The target is a DUF1018 domain-containing protein from Weeksellaceae.

Target sequence: MATIKKLQTLFSKKGFTTEERHEVIYNFTGGRTQSSRELNRQELIDLCNALEGIKKSKTKLISTCLSILEVEGIHRPNEPILEFTEKGARPNPFGHLNKWMLERSIYKKPLAFHSVSELEVLLRQLHKLAENNKKSAKKFGNKAYWNKADKLKNLN

Starting minibinder sequence: MTIDERFDMLHRKISRLIAEADREGGRSSKEYKKAITAMLLLFEAYFMDDEDEFDYVEELLAE

Folding the sequences together gives this model.
């Protein structure tokens, strides 16, 4: 349900500063107000939906990146890495993914912390990686498959 | 409900959905991709201790 609380939470989650929030509201209302408290009910619904649409676009890009990363063996959810928490050891299915994201990826941060535009750039990196891996597999043929017990494990 | 209890509940639900989607359509299926993405976002929500991110995970699963 669209509420002022939900709208403020959506702005906070998208990383909007106070000035950015006021500008968005000002532009959305055609210059009438900068205050979320002065939005009418329909405006509140529409703005919440627009901000959620940005989150859905990010979620779709994350899903696409995860799919490529799993096919290439970088994301290995069946080989979780144990993480030690206050409650004890907890398996993290994203352990290998997070390691690659921090060490090798273009932005050196966890996948979920990327903006939409950063995800689009990352996706180009991942497509290039996939193309290079296809070329390497084709070049080595059956011999590549014999030597790739560890390589397929790392790429899957 | 505590953050830990909410995480454990959603983790169990999403783990089941991942296993079911993998069995029925494999890892390229739409259901698998949605479930694994939901799991990633659940770990983010838990790391950030953020109830609104937990709410988003639940909304995503309801779609």
């Amino acid at each position: 349900m669209a509420t002022i609380k939900k709208l403020q939470t959506l702005f906070s989650k998208k990383g909007f500063t106070t000035e950015e929030r006021h500008e968005v509201i000002y532009n959305f209302t055609g210059g009438r107000t900068q205050s979320s408290r002065e939005l009418n009910r329909q405006e509140l619904i529409d703005l919440c939906n627009a901000l959620e649409g940005i989150k859905k676009s990010k979620t779709k890009l994350i899903s696409t990146c995860l799919s490529i990363l799993e096919v290439e063996g970088i994301h290995r959810p069946n080989e979780p890495i144990l993480e030690f928490t206050e409650k004890g050891a907890r398996p993290n299915p994203f352990g290998h993914l997070n390691k690659w994201m921090l060490e090798r990826s273009i932005y050196k941060k966890p996948l979920a912390f990327h903006s939409v535009s950063e995800l689009e750039v990352l996706l180009r990196q991942l497509h290039k990686l996939a193309e290079n891996n296809k070329k390497s597999a084709k070049k080595f043929g059956n011999k590549a498959y014999w030597n790739k017990a560890d390589k397929l494990k790392n790429l899957n | 409900m505590t953050i830990d209890e909410r995480f454990d509940m959603l983790h169990r639900k999403i783990s089941r959905l991942i296993a079911e989607a993998d069995r029925e359509g494999g890892r390229s299926s739409k259901e698998y991709k949605k479930a694994i993405t939901a799991m990633l976002l659940l770990f983010e929500a838990y790391f950030m201790d953020d109830e609104d991110e937990f709410d988003y995970v639940e909304e995503l699963l309801a779609e």

All structures and binding effects described here are computed, not measured, and may be mistaken.

## Design 1: L60F

With L60F in helix 3, the binder is predicted to be on par with the starting sequence, our first template. Leucine rests against target T59, and the larger phenylalanine finds no further partner. Binder E44 loses contact with target F113, and binder E63 its salt bridge to target K56, at no apparent net cost. The template keeps L60.

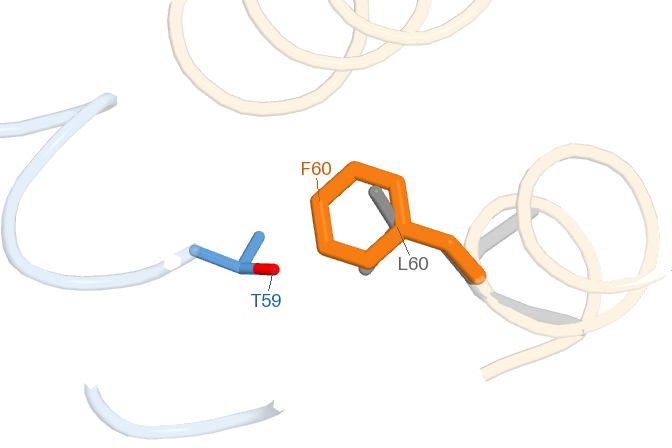
L60F beside target T59, with the old side chain in gray, the new one in orange and the target's residues in blue. The close-ups each come from a single predicted structure, whose polar contacts are dashed; the description keeps to bonds found in a majority of the models.

## Design 2: F43L

Benchmarked against the template, the F43L variant ranks about equally for predicted binding. In helix 2, phenylalanine lies across target N92, P93 and F94, whereas leucine reaches only F94. A smaller hydrophobic side chain seems adequate as long as it still packs well against that ring. The mutation is not carried forward.

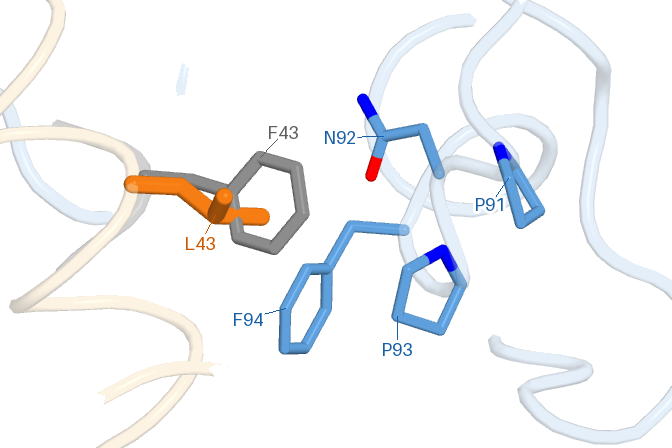
F43L with target P91, N92, P93 and F94.

## Design 3: L40A

The binder bearing L40A is predicted to engage the target less tightly than the template does. From helix 2, leucine reaches a hydrophobic patch formed by target L66, F94 and L111. The alanine variant cannot be placed reliably on the target, so its contacts are unknown, but a lone methyl group probably leaves the patch poorly covered. L40 stays.

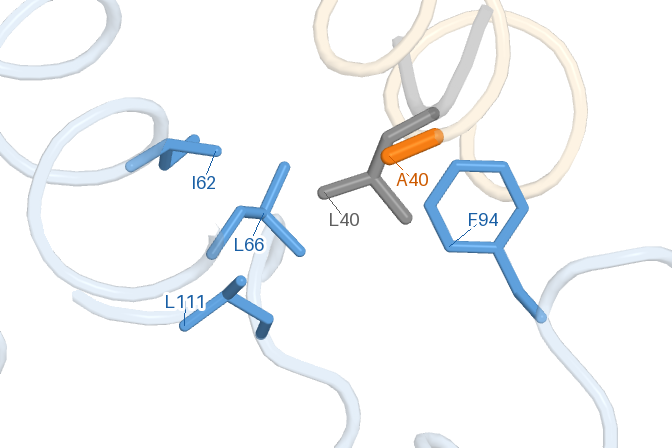
L40A with target I62, L66, F94 and L111.

## Design 4: E63D

Next comes E63D, and this binder is expected to bind about as strongly as the template. The glutamate at the binder's C-terminus forms a salt bridge with target K56. Aspartate keeps the charge but is one methylene shorter and holds no lasting contact, which suggests that this bridge contributes little. The template is unchanged.

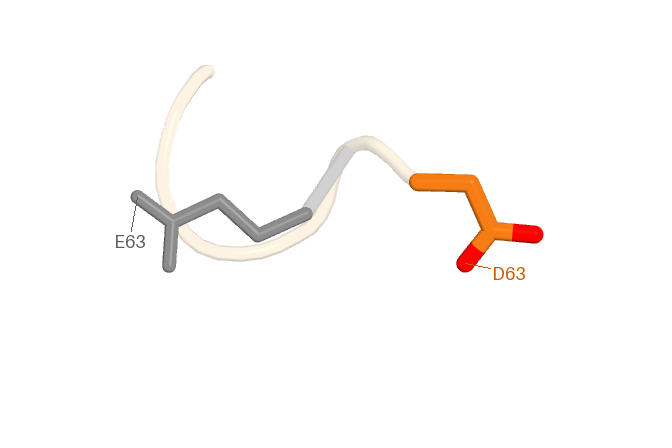
E63D with the old binder laid onto the new pose and no target residue near enough to draw.

## Design 5: L40V

As far as predicted binding goes, L40V is strongly detrimental. Leucine's fit against target L66, F94 and L111 gives way to a complex too uncertain to interpret. Valine is larger than alanine yet costs more, so size alone is not the explanation. Its branch next to the backbone may both suit the helix poorly and fit the patch awkwardly. Leucine is retained.

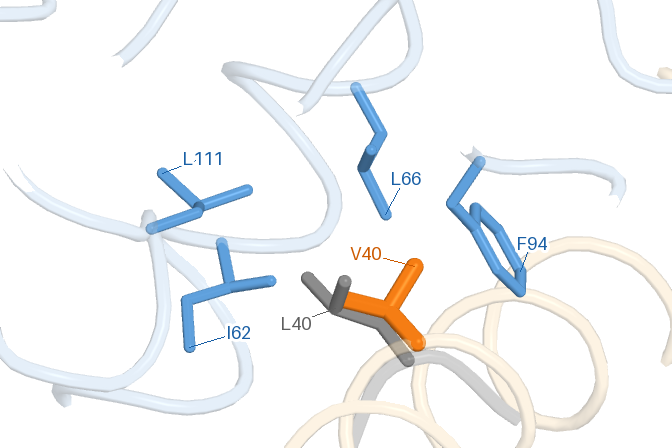
L40V with target I62, L66, F94 and L111.

## Design 6: E53Q

E53Q in helix 3 gives a binder modelled as roughly level with the template. The neutral amide gives up glutamate's salt bridge to target K55 and only grazes target A112 and F113.

The binder also shifts on the target. Its D4 gains a salt bridge to target R90, its Y46 meets target T85, its T37 trades packing against target S63 for T59, and its Y32 lets go of target E70. These gains and losses may cancel. The template keeps E53.

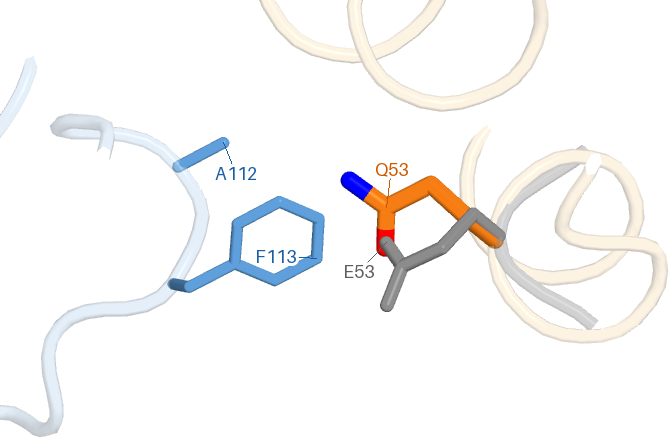
E53Q near target A112 and F113, with the old binder superposed on the new pose.

## Design 7: F47K

Set against the template, the F47K variant ranks higher for predicted binding. The helix 2 phenylalanine leans on target F113, while lysine instead brushes target E83 and N98. Binder E44 also loses its contact with F113.

Such light contacts do not fully explain the gain, although a positive charge near the acidic E83 is plausibly favorable. F47K is carried forward in the new template.

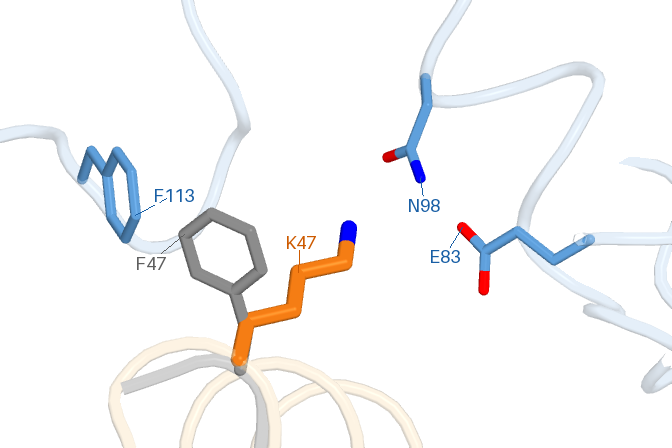
F47K with target E83, N98 and F113.

## Design 8: Y56Q

Carrying Y56Q, the binder is expected to hold the target far less tightly than the template does. This helix 3 tyrosine packs against target K55 and hydrogen-bonds to target T59. Glutamine can also form hydrogen bonds, but no dependable binding arrangement emerges for it. The missing feature may be the broad, rigid ring that positions tyrosine's hydroxyl. Y56 stays.

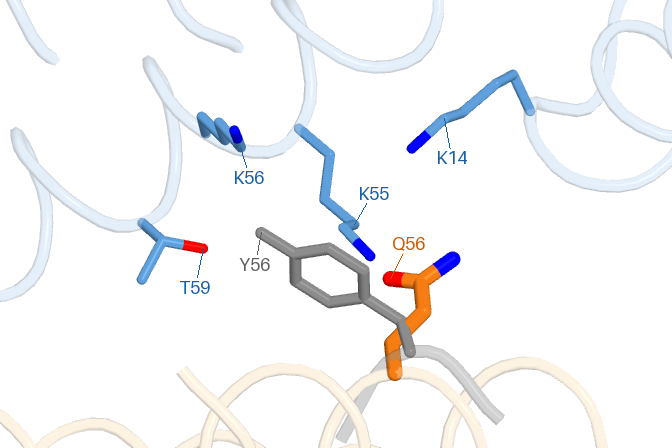
Y56Q with target K14, K55, K56 and T59.

## Design 9: Y56H

With Y56H, the binder is computed to bind much more weakly than the template. Histidine settles against target K13 instead of K55 and T59. In helix 2, binder Y32 loses its packing against target E70, and binder T37 parts from target S63. An aromatic ring alone is apparently insufficient, perhaps because histidine lacks tyrosine's reach. The mutation is dropped.

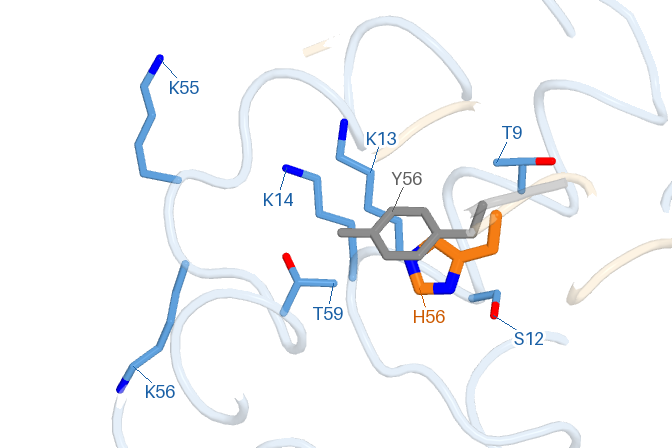
Y56H with target T9, S12, K13, K14, K55, K56 and T59.

## Design 10: Y56A

For predicted binding, Y56A is highly detrimental. Alanine removes both the ring that lies against target K55 and the hydroxyl available to target T59, and the binder's placement becomes uncertain. Since alanine favors helices, lost side-chain interactions are a likelier cause than damage to helix 3. The template keeps its tyrosine.

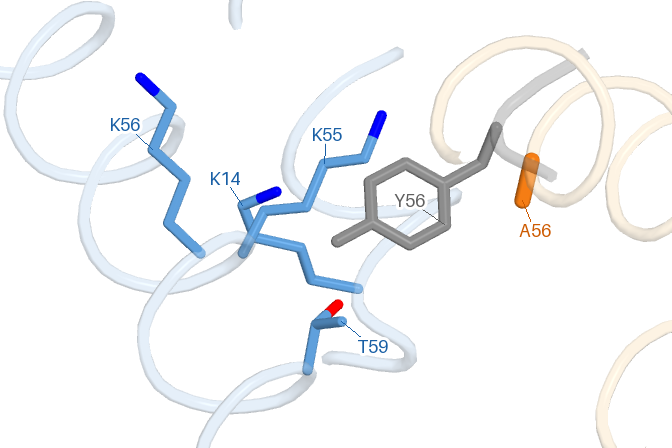
Y56A with target K14, K55, K56 and T59.

## Design 11: F43S

F43S is predicted to make a far poorer binder than the template. Small, polar serine replaces the ring that covers target N92, P93 and F94, and no trustworthy bound structure results. Recall that leucine is tolerated here. Together, the two variants suggest that this position needs substantial hydrophobic bulk, though not necessarily a ring. Serine is not adopted.

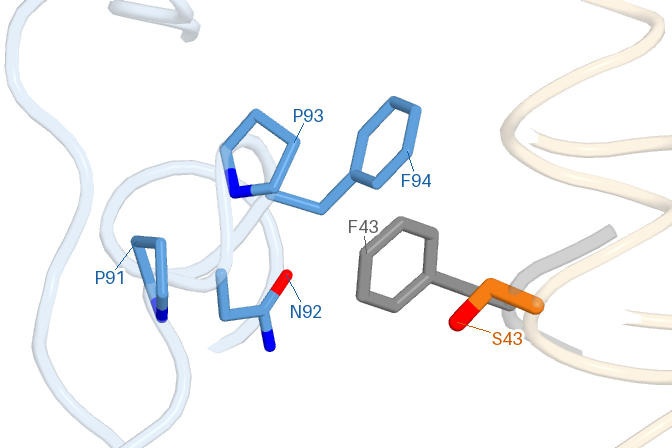
F43S with target P91, N92, P93 and F94.

## Design 12: K33H

Compared with the template, the K33H variant ranks lower for computed binding. Both side chains touch target S67 from helix 2, so the visible differences lie nearby: binder Y32 stops packing against target E70, and binder T37 loses its hydrogen bond to target S63. A rigid imidazole may accommodate these neighbors less well than a flexible lysine. K33 stays.

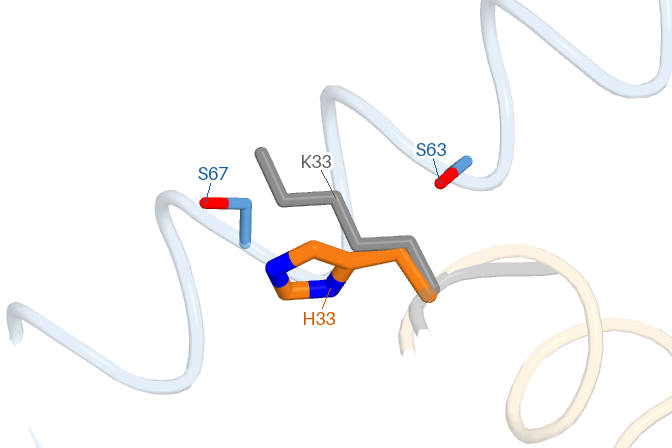
K33H near target S63 and S67, with the old binder overlaid on the new pose.

## Design 13: Y56K

The binder bearing Y56K is modelled to engage the target less tightly than the template does. Lysine finds no stable partner to replace tyrosine's contacts with target K55 and T59, and the binder moves. Its D4, K33 and T37 gain contacts with target R90, S63 and T59, respectively, while its Y32 and I36 lose target E70 and F94.

The new contacts may be why the penalty is smaller than for the other replacements of Y56. The template is unchanged.

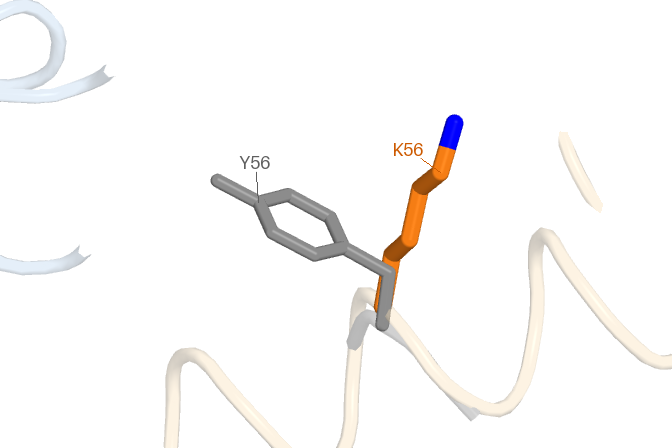
Y56K with the old binder superposed on the new pose and no target residue close enough to show.

## Design 14: R27K

We turn to R27K, which is predicted to bind more weakly than the template. Arginine, in the loop before helix 2, forms a salt bridge with target E70. Lysine still touches E70 but makes no bridge, and binder I36 loses contact with target F94. Positive charge alone seems insufficient, possibly because arginine's longer reach and flat guanidinium group suit the carboxylate better. R27 is retained.

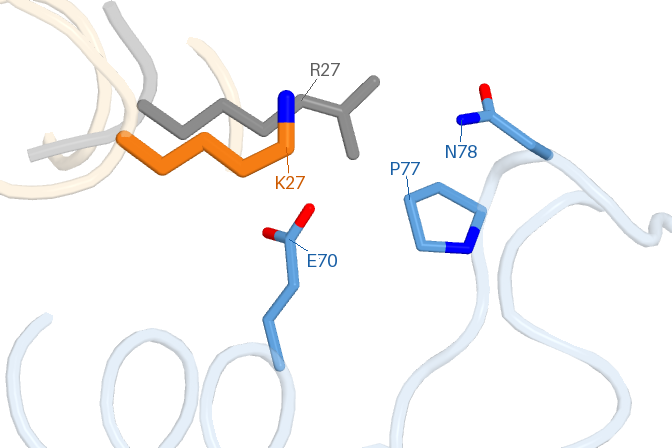
R27K with target E70, P77 and N78.

## Design 15: F43W

As far as modelled binding goes, F43W is beneficial. Tryptophan keeps phenylalanine's contacts with target N92, P93 and F94 and extends along the target strand to P91 and R90. Binder D4 also gains a salt bridge to R90. The larger indole probably helps by covering more of this surface, where proline and arginine are good partners for an aromatic face. F43W joins F47K in the template.

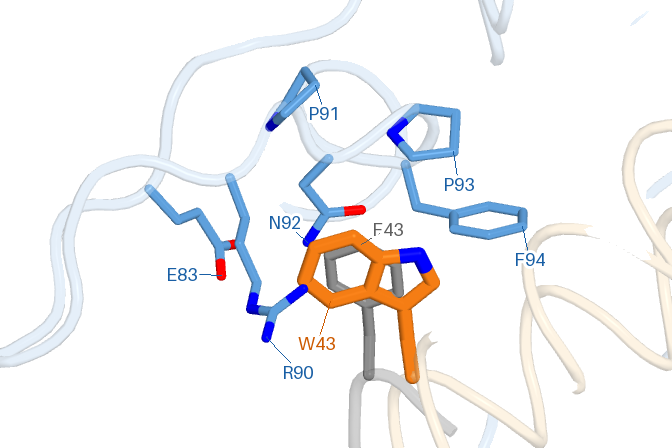
F43W with target E83, R90, P91, N92, P93 and F94.

## Design 16: E63R

E63R yields what is expected to be a much poorer binder than the template. In this template the terminal glutamate only skims target K56. Arginine makes no persistent contact, and binder T37 loses its packing against target S63.

These small changes hardly account for so large a drop. Since aspartate is tolerated in the starting sequence, one possible cause is charge reversal near a lysine-rich target helix. E63 stays.

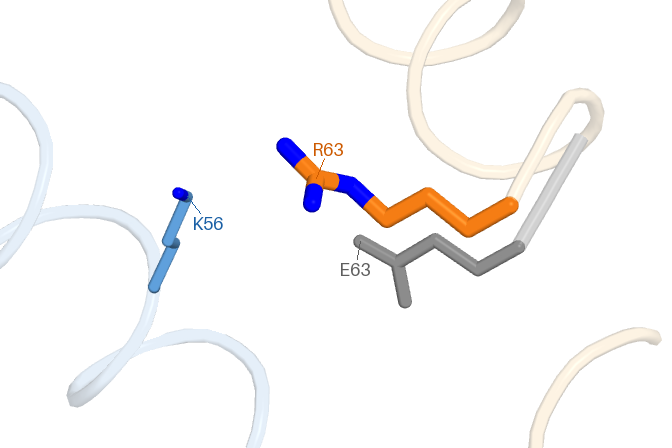
E63R beside target K56.

## Design 17: W43T

Benchmarked against the template, the W43T variant ranks far lower for predicted binding. Tryptophan spans target R90 through F94, whereas threonine scarcely reaches F94. Binder D4 loses its salt bridge to target R90, and binder Y46 loses both its hydrogen bond and its packing there. As with serine, a small polar side chain seems unable to cover this surface. The template keeps W43.

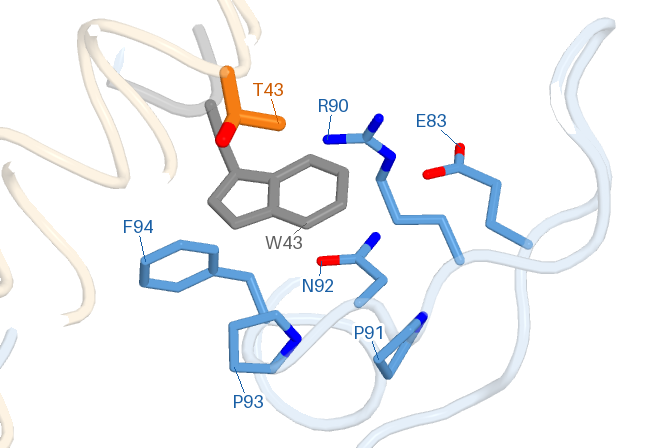
W43T with target E83, R90, P91, N92, P93 and F94.

## Design 18: F7R

With F7R in helix 1, the binder is predicted to grip the target less tightly than the template does. Phenylalanine lies against target R90, and the mutation puts a second positive charge beside that arginine. Binder D4 and Y46 both lose their interactions with R90, consistent with repulsion disturbing the whole cluster. F7 is retained.

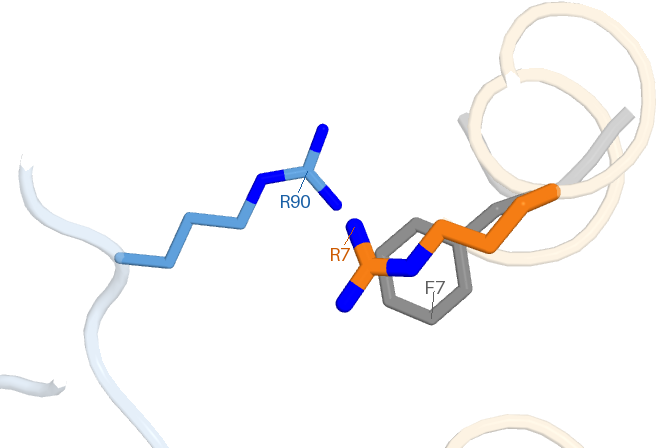
F7R beside target R90.

## Design 19: L40F

Consider L40F: this binder is computed to bind more strongly than the template. Phenylalanine preserves leucine's contacts with target L66, F94 and L111 and adds target I62 and A112. Binder I36 loses contact with target F94, and binder L60 with target T59, but fuller coverage of the hydrophobic patch appears to outweigh this. That reading also fits the penalties for alanine and valine. L40F is carried forward.

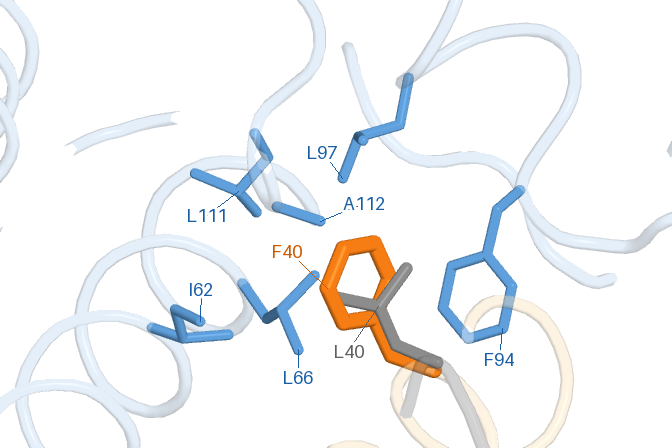
L40F with target I62, L66, F94, L97, L111 and A112.

## What the target favors

The best design of the series carries L40F/F43W/F47K and ranks far above the starting sequence for predicted binding. Its interface is modelled with confidence.

Final sequence: MTIDERFDMLHRKISRLIAEADREGGRSSKEYKKAITAMFLLWEAYKMDDEDEFDYVEELLAE

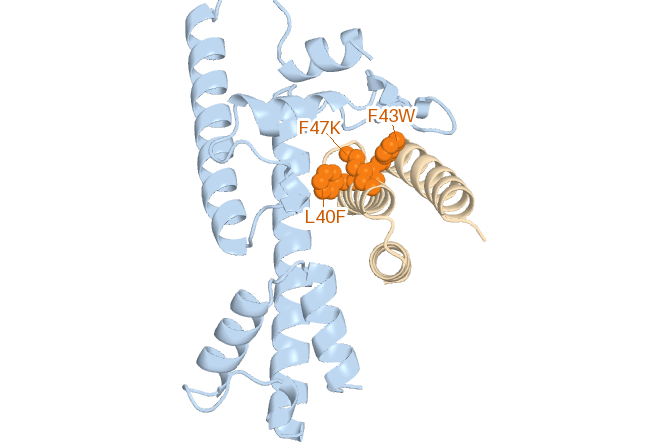
The final complex, with the target in pale blue, the binder in pale orange and the side chains changed by L40F/F43W/F47K as orange spheres.

The predictions favor large hydrophobic side chains at two positions on binder helix 2. Position 40 does best with phenylalanine, against target I62, L66, F94, L111 and A112, and position 43 with tryptophan, along target R90 to F94. On helix 3, position 56 favors tyrosine over every alternative tried, probably because it combines packing against target K55 with a hydrogen bond to target T59.

Around these anchors, the predictions favor matched charges. Binder R27 pairs with target E70, and binder K47 forms a salt bridge with target E83 in the final model. Target R90 is met by the binder's acidic D4 and D8 and aromatic F7 and Y46. At binder position 33, lysine is preferred to histidine. Positions 53, 60 and 63 each tolerate the conservative mutation tried there.

The changes to avoid, by these predictions, are small or β-branched side chains at binder positions 40 and 43, replacement of Y56, lysine in place of R27, and arginine at position 7 or 63, where the target already presents a positive charge.